# Mutating a nanobody against a plasmid stabilisation system protein

The target is a plasmid stabilisation system protein from Lachnospiraceae.

Target sequence: MTYNLIITETANNALDEIVYYIINKLKNPLAAIDFLNEVQSKYENVCVNPEMYEYVRDQRLAEKGYRKIPVDNYVIFYLVNDEKKEIEIHDVFYCRENYGRFL

Starting nanobody, numbered sequentially along the chain: QVQLQESGGGLVQAGGSLRLSCVASGRTIGRAIMVWFRQAPGKERKFVAAIIRGEAVYAESVKGRFTISRDNAKNTVHLQMNSLKPEDTAVYYCHSQDIQYLGSYWGKGTQVTVSS

Predicted starting complex, target first:
Amino acid sequence: MTYNLIITETANNALDEIVYYIINKLKNPLAAIDFLNEVQSKYENVCVNPEMYEYVRDQRLAEKGYRKIPVDNYVIFYLVNDEKKEIEIHDVFYCRENYGRFL
Amino acid sequence: QVQLQESGGGLVQAGGSLRLSCVASGRTIGRAIMVWFRQAPGKERKFVAAIIRGEAVYAESVKGRFTISRDNAKNTVHLQMNSLKPEDTAVYYCHSQDIQYLGSYWGKGTQVTVSS
């Protein structure tokens, strides 16, 4: 069974800013395209296998159900809503960022 | 789903100009990276230019000669190609990498031929 993908506005804005940074600051549009292709592939996989990725290391967030999808130097935090059969993408962080204050 | 259709290619003398258009249908290209690639016969597909929001990045070989722009009202991206050289001869492809809906879409391409 394939879950439906729900992306929050926060997560969309985070992806927009990451892509904008790669293209305009790093001058690397091919890397931005590759990043988005990888995100798309990982979203497709998690919708088929909702629990394929690890819980986040922060125990408080893990107890809320947060799991992490690694993509390059970023991690995508998501929740599984089993009642609605939805994958909820909540935010995207740079690795080693203190994401506890944002969730 | 997004469908992309390029137009504006053709045969032109060296030093001439062409304006390519890429019209998107299905959904708006608002959050997409819009990209032009080109492929000469027997060669790999090469990056030409990209635009996200209003900001553009160019391959070194086309800087100062090509301008990418987008018209959100018409859901269209343009590539203005000036001072064309024979080495610009290629099939030019429009590519959309959507952020919000996470799709990767390609047009069928338009031929640009620059004669000496």

All structures and effects on binding described here are computed, not measured.

1. In this step, R31T+I99V renders the binder less sticky toward the target, by prediction. In CDR1, Arg31 makes a salt bridge to target Glu9 and a hydrogen bond to Asn13, whereas threonine only grazes Asp16. In CDR3, Val99 keeps isoleucine's partners, target Leu15, Asp16, Val19 and Leu36. The lost polar links are the likelier cost, though the mutations are not separated.

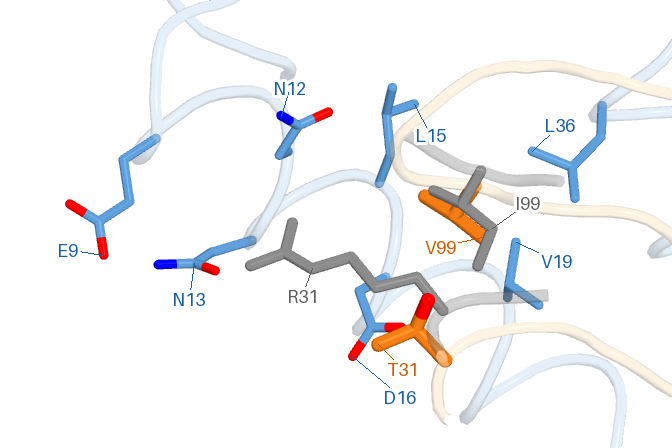
I99V and R31T near target Glu9, Asn13, Asp16 and Val19, with old side chains gray, new ones orange and target residues blue. These views use one predicted model apiece and draw its polar contacts as dashes; only those that persist from model to model count as bonds in the text.

2. Next is T28S+I33L, whose predicted binding is stronger than that of the current lead. CDR1 position 28 has no lasting target contact either way. Leu33 meets the same hydrophobic patch as isoleucine: target Val19, Ile23, Ala32 and Leu36. Its shape may fit better, but the contacts offer no clear explanation. Both mutations are carried forward.

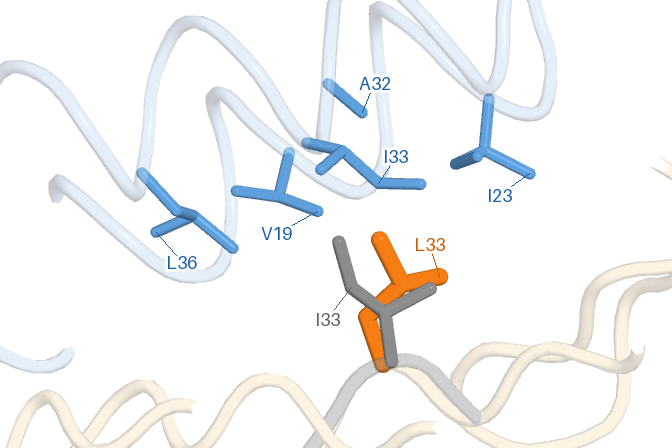
I33L beside target Val19, Ile23, Ala32 and Leu36.

3. The thing to know about I52V+V57D+I99R is that it greatly weakens the modelled interaction. In CDR2, Val52 loses target Val19 and Tyr20, and Asp57 loses Ile23. Arg99 gains a salt bridge to target Asp16 but gives up Leu15 and Val19. Shrinking or charging these side chains probably strips away more hydrophobic contact than the bridge repays.

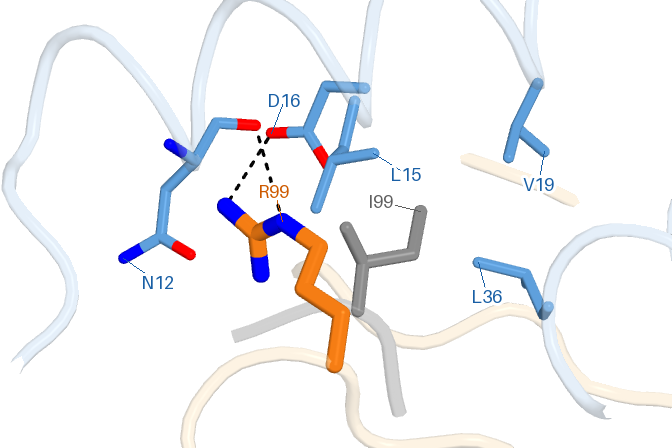
I99R among target Leu15, Asp16, Val19 and Leu36.

4. Judged against the current lead, R31S+S104L confers much diminished predicted binding. Ser31 keeps neither of arginine's links to target Glu9 and Asn13. Leu104 in CDR3 settles against target Asn37 and Gln40, which serine only brushed, but these are polar partners for a leucine. Losing Arg31 is again a suspect, although either mutation could contribute.

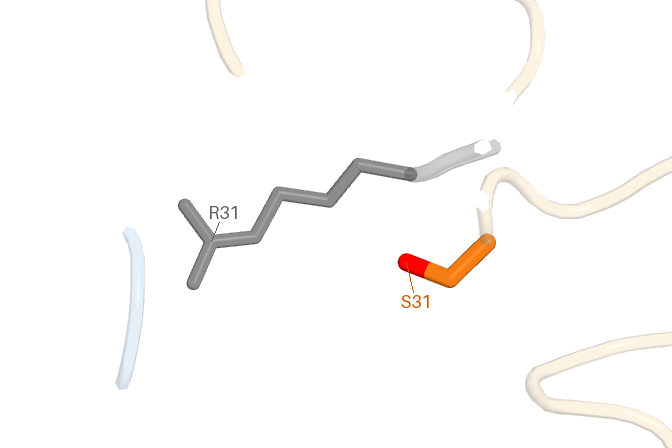
R31S, with the old binder laid onto the new pose and no target residue close enough to draw.

5. Here I52F makes the binder stickier toward the target in the model. Phenylalanine retains isoleucine's contacts with target Val19, Tyr20 and Ile23 and extends to Asp16, while binder Ala50 regains target Pro29. The broad ring probably covers this largely hydrophobic helix face more fully. Phe52 joins the current lead.

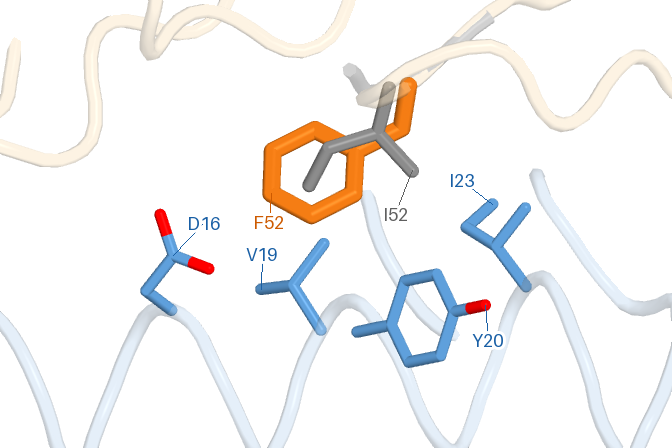
I52F against target Asp16, Val19, Tyr20 and Ile23.

6. For V57A+Q97L+Q100R, computed binding is on par with the current lead. Ala57 keeps target Pro29 but loses Lys27. In CDR3, Leu97 stays against target Ile33 and Leu36 but cannot make glutamine's hydrogen bond to Asn37. Arg100 rests on target Asn12, which glutamine only skimmed. Gains and losses may cancel, and the lead is unchanged.

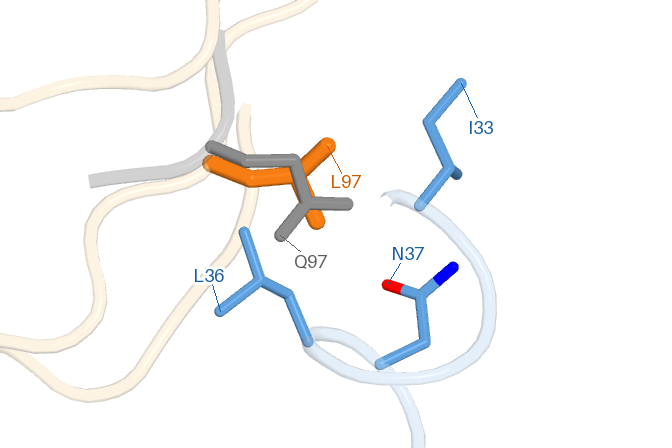
Q97L beside target Ile33, Leu36 and Asn37.

7. R53Y+I99F is expected to weaken the interaction. In CDR2, Arg53 bridges to target Asp16 and Glu17 and leans on Tyr20; the uncharged tyrosine only contacts and hydrogen-bonds to Asp16. Phe99 reaches target Asn12 but loses Val19. The missing charge pairing, a poorly fitting ring, or both could be responsible.

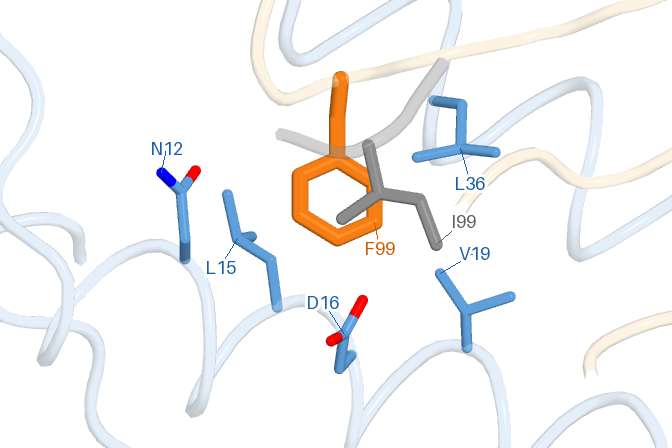
I99F among target Asn12, Leu15, Asp16, Val19 and Leu36.

8. Against the current lead, L33Y gives diminished predicted binding. Tyrosine keeps leucine's contacts with target Ile23 and Ala32, adds Pro29 and Ile33, and hydrogen-bonds to the Pro29 backbone. However, binder Ala50 loses target Pro29 and binder Val57 loses Lys27. The larger ring seems to make its contacts at its neighbours' expense.

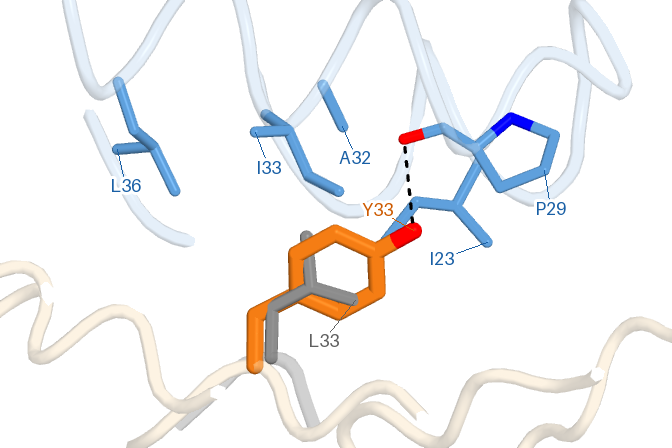
L33Y beside target Ile23, Pro29, Ala32 and Ile33.

9. With V57A+Q100R+G103A, the modelled binder becomes less sticky. Ala57 again drops target Lys27, Arg100 lies against Asn12, and CDR3 position 103 only grazes Gln40 before and after. Binder Phe37 and Ala50 also lose target Leu30 and Pro29, respectively. Similar losses appear in step 6 with no net cost, so they do not fully explain the result.

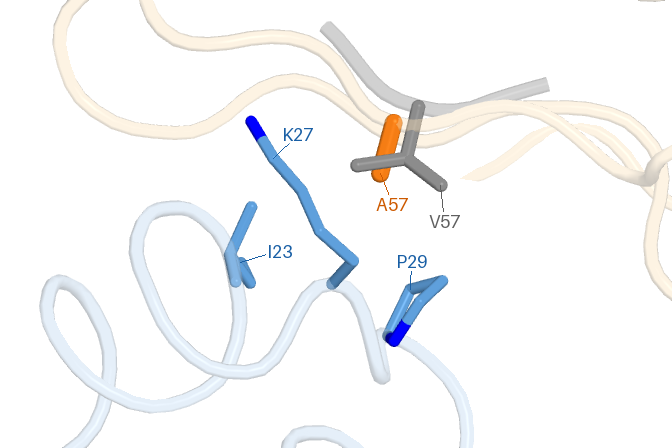
V57A near target Ile23, Lys27 and Pro29.

10. Taken alone, G103A has predicted binding level with the current lead. Alanine, like glycine, just brushes target Gln40, and binder Ile99 slips off Asp16. The added methyl appears tolerated but finds nothing useful to do, and it is not kept.

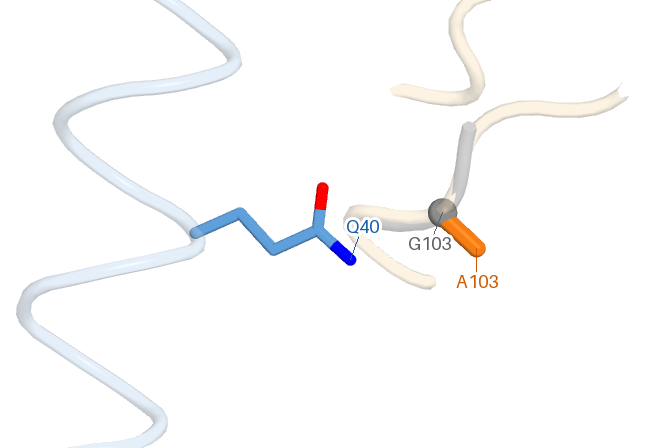
G103A next to target Gln40.

11. The prediction for R31K+V57A+Q100R is a weaker interaction. Arg31 in the lead pairs with target Glu9 and Asp16 and hydrogen-bonds to Asn13, whereas lysine holds no lasting contact. Ala57 and Arg100 behave as before. Positive charge alone apparently does not reproduce arginine's reach and hydrogen bonding, though the other mutations may share the cost.

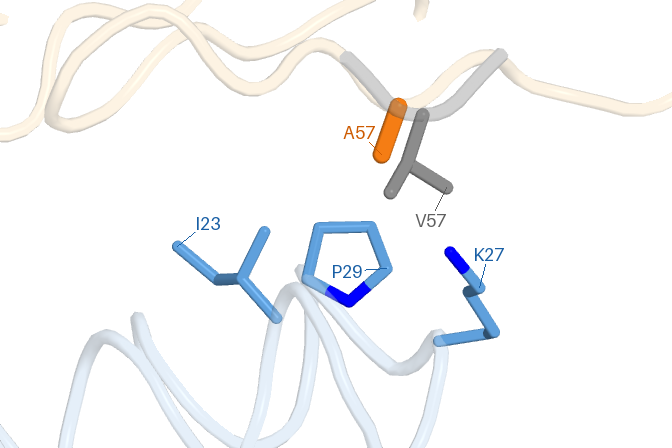
V57A with target Ile23, Lys27 and Pro29.

12. Relative to the current lead, A56K+Q100R+Y101H confers improved predicted binding. Positions 56 in CDR2 and 101 in CDR3 have no lasting target contact, before or after. Where glutamine made only glancing contact, Arg100 now forms a salt bridge to target Glu9, hydrogen-bonds to Asn13 and rests on Asn12. Binder Glu55 also gains a hydrogen bond to target Tyr20. Arg100 is the plausible contributor, but it lacked these polar links in earlier combinations, so its companions may matter. All three are carried forward.

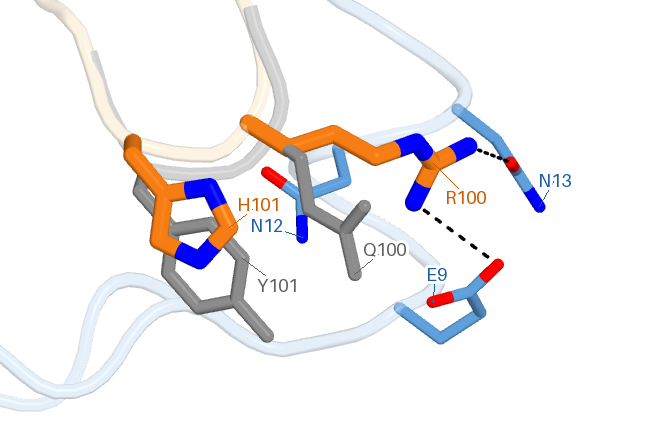
Q100R and Y101H near target Glu9, Asn12 and Asn13.

13. In the model, V35M+E55L+R100L leaves the binder far less sticky. Met35 in CDR1 makes fuller contact with target Ile33 than valine did. Leu55 in CDR2 adds target Ile23 but forfeits the hydrogen bond to Tyr20, and Leu100 keeps Asn12 while losing Glu9 and Asn13. Extra hydrophobic contact seems a poor exchange for these polar links.

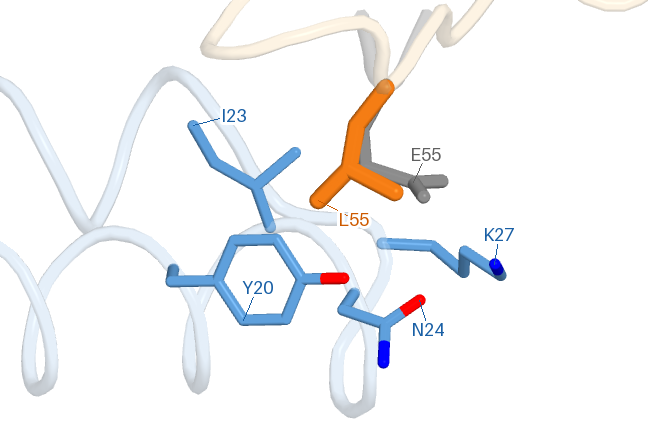
E55L beside target Tyr20, Ile23, Asn24 and Lys27.

14. The R31P+L33Y+L102I variant has weaker computed binding than the current lead. Arg31 by now only grazes target Asp16, so proline removes little contact, though it may constrain the loop. Tyr33 repeats its step 8 contacts, again with binder Ala50 and Val57 losing partners. In CDR3, Ile102 keeps target Gln40 and Tyr43 but loses Val39 and the backbone hydrogen bond to Gln40. Only L33Y is known to be unfavorable by itself.

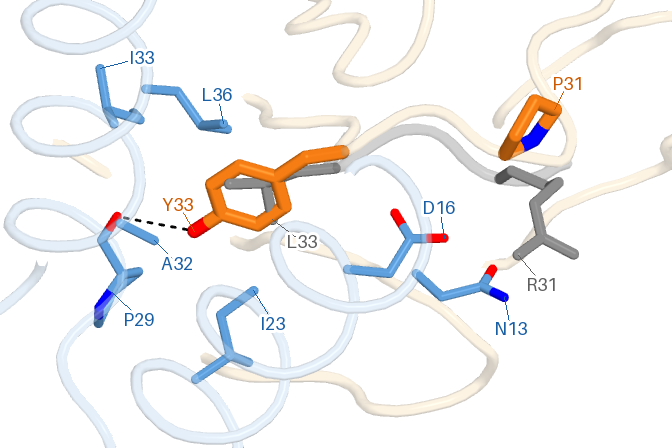
L33Y and R31P near target Asn13, Asp16, Ile23 and Pro29.

15. V57A+G103A is predicted to weaken the interaction sharply. Ala57 loses target Lys27, and position 103 still only skims Gln40. Since G103A was neutral on the previous lead, suspicion falls on the shortened side chain at 57. Yet V57A was tolerated in the step 6 combination, and the contacts do not account for so large a drop.

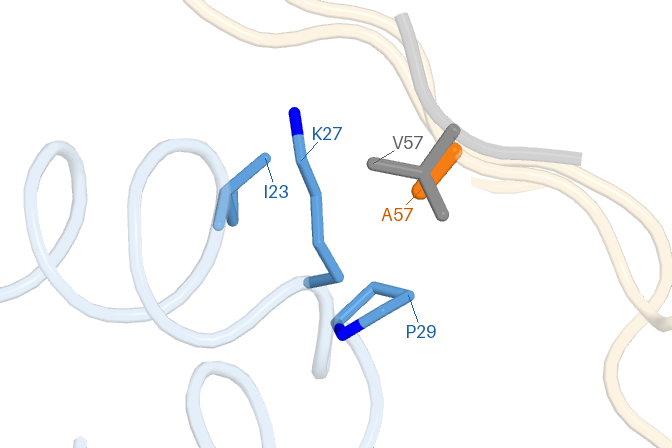
V57A alongside target Ile23, Lys27 and Pro29.

16. Compared with the current lead, Q97L confers diminished modelled binding. Leucine preserves the contacts with target Ile33 and Leu36 but loses the hydrogen bond to Asn37, while binder Ile99 loses target Val19. Glutamine probably suits this border between hydrophobic and polar surface because it serves both. The accompanying mutations in step 6 may have masked that cost.

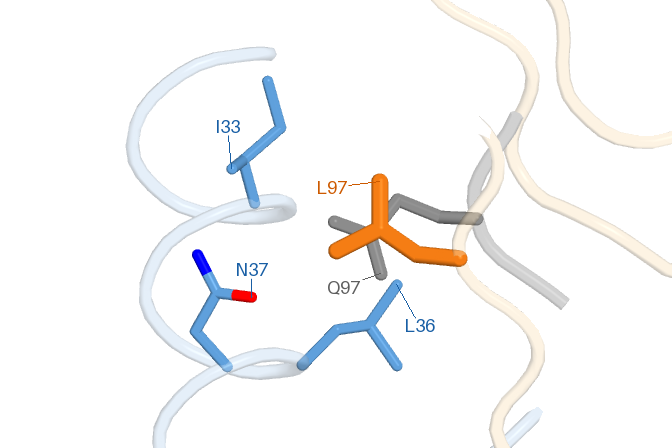
Q97L with target Ile33, Leu36 and Asn37.

17. In this step, L102G leaves the binder about as sticky as before, by prediction. Glycine gives up leucine's contacts with target Val39 and Tyr43 and only brushes Gln40, but the backbone hydrogen bond to Gln40 passes to binder Gly103. The loop may compensate by adjusting, which suggests that this side chain is dispensable. The current lead stays.

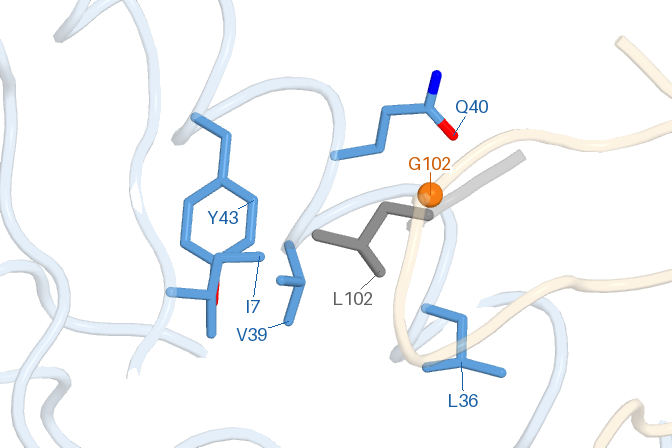
L102G near target Leu36, Val39, Gln40 and Tyr43.

The best design overall is the one from step 12, carrying T28S+I33L+I52F+A56K+Q100R+Y101H. Its predicted binding is far better than that of the starting nanobody, and its interface is modelled with confidence.

Final sequence: QVQLQESGGGLVQAGGSLRLSCVASGRSIGRALMVWFRQAPGKERKFVAAIFRGEKVYAESVKGRFTISRDNAKNTVHLQMNSLKPEDTAVYYCHSQDIRHLGSYWGKGTQVTVSS

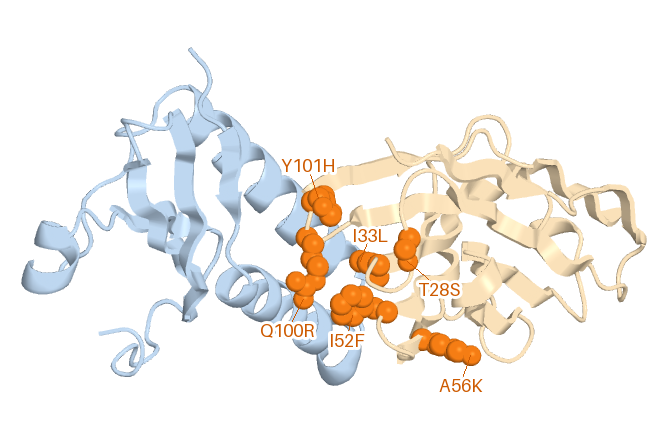
The final complex, with the target pale blue, the binder pale orange and side chains that differ from the start as orange spheres.

The predictions favor a binder that covers this target's helical surface with well-fitted hydrophobic side chains. Phe52 lies over target Val19, Tyr20 and Ile23, and its ring is the only gain traced to a single mutation. Medium aliphatic residues appear to suit the nearby positions: Leu33 against target Ile23, Val57 against Lys27 and Pro29, and Ile99 against Leu15, Val19 and Leu36. Framework Phe37 and Phe47, with CDR2 Ala50, cover target Pro29, Leu30 and Ile33, though none of these binder positions was varied.

Around that core, the models favor polar partners: Arg53 for target Asp16 and Glu17, Arg100 for Glu9 and Asn13, Glu55 for Tyr20, and Gln97 for Asn37. Arg31 engages Glu9 and Asn13 in the earlier leads, and every combination replacing it fares worse. Leu102 reaches target Val39, Gln40 and Tyr43, but glycine does about as well there.

The clearest things to avoid, by prediction, are tyrosine at 33 and leucine at 97. Evidence from combined mutations also argues against shrinking 52 or 57, putting charge at 57 or 99, and trading the polar side chains at 53, 55 and 100 for more hydrophobic ones.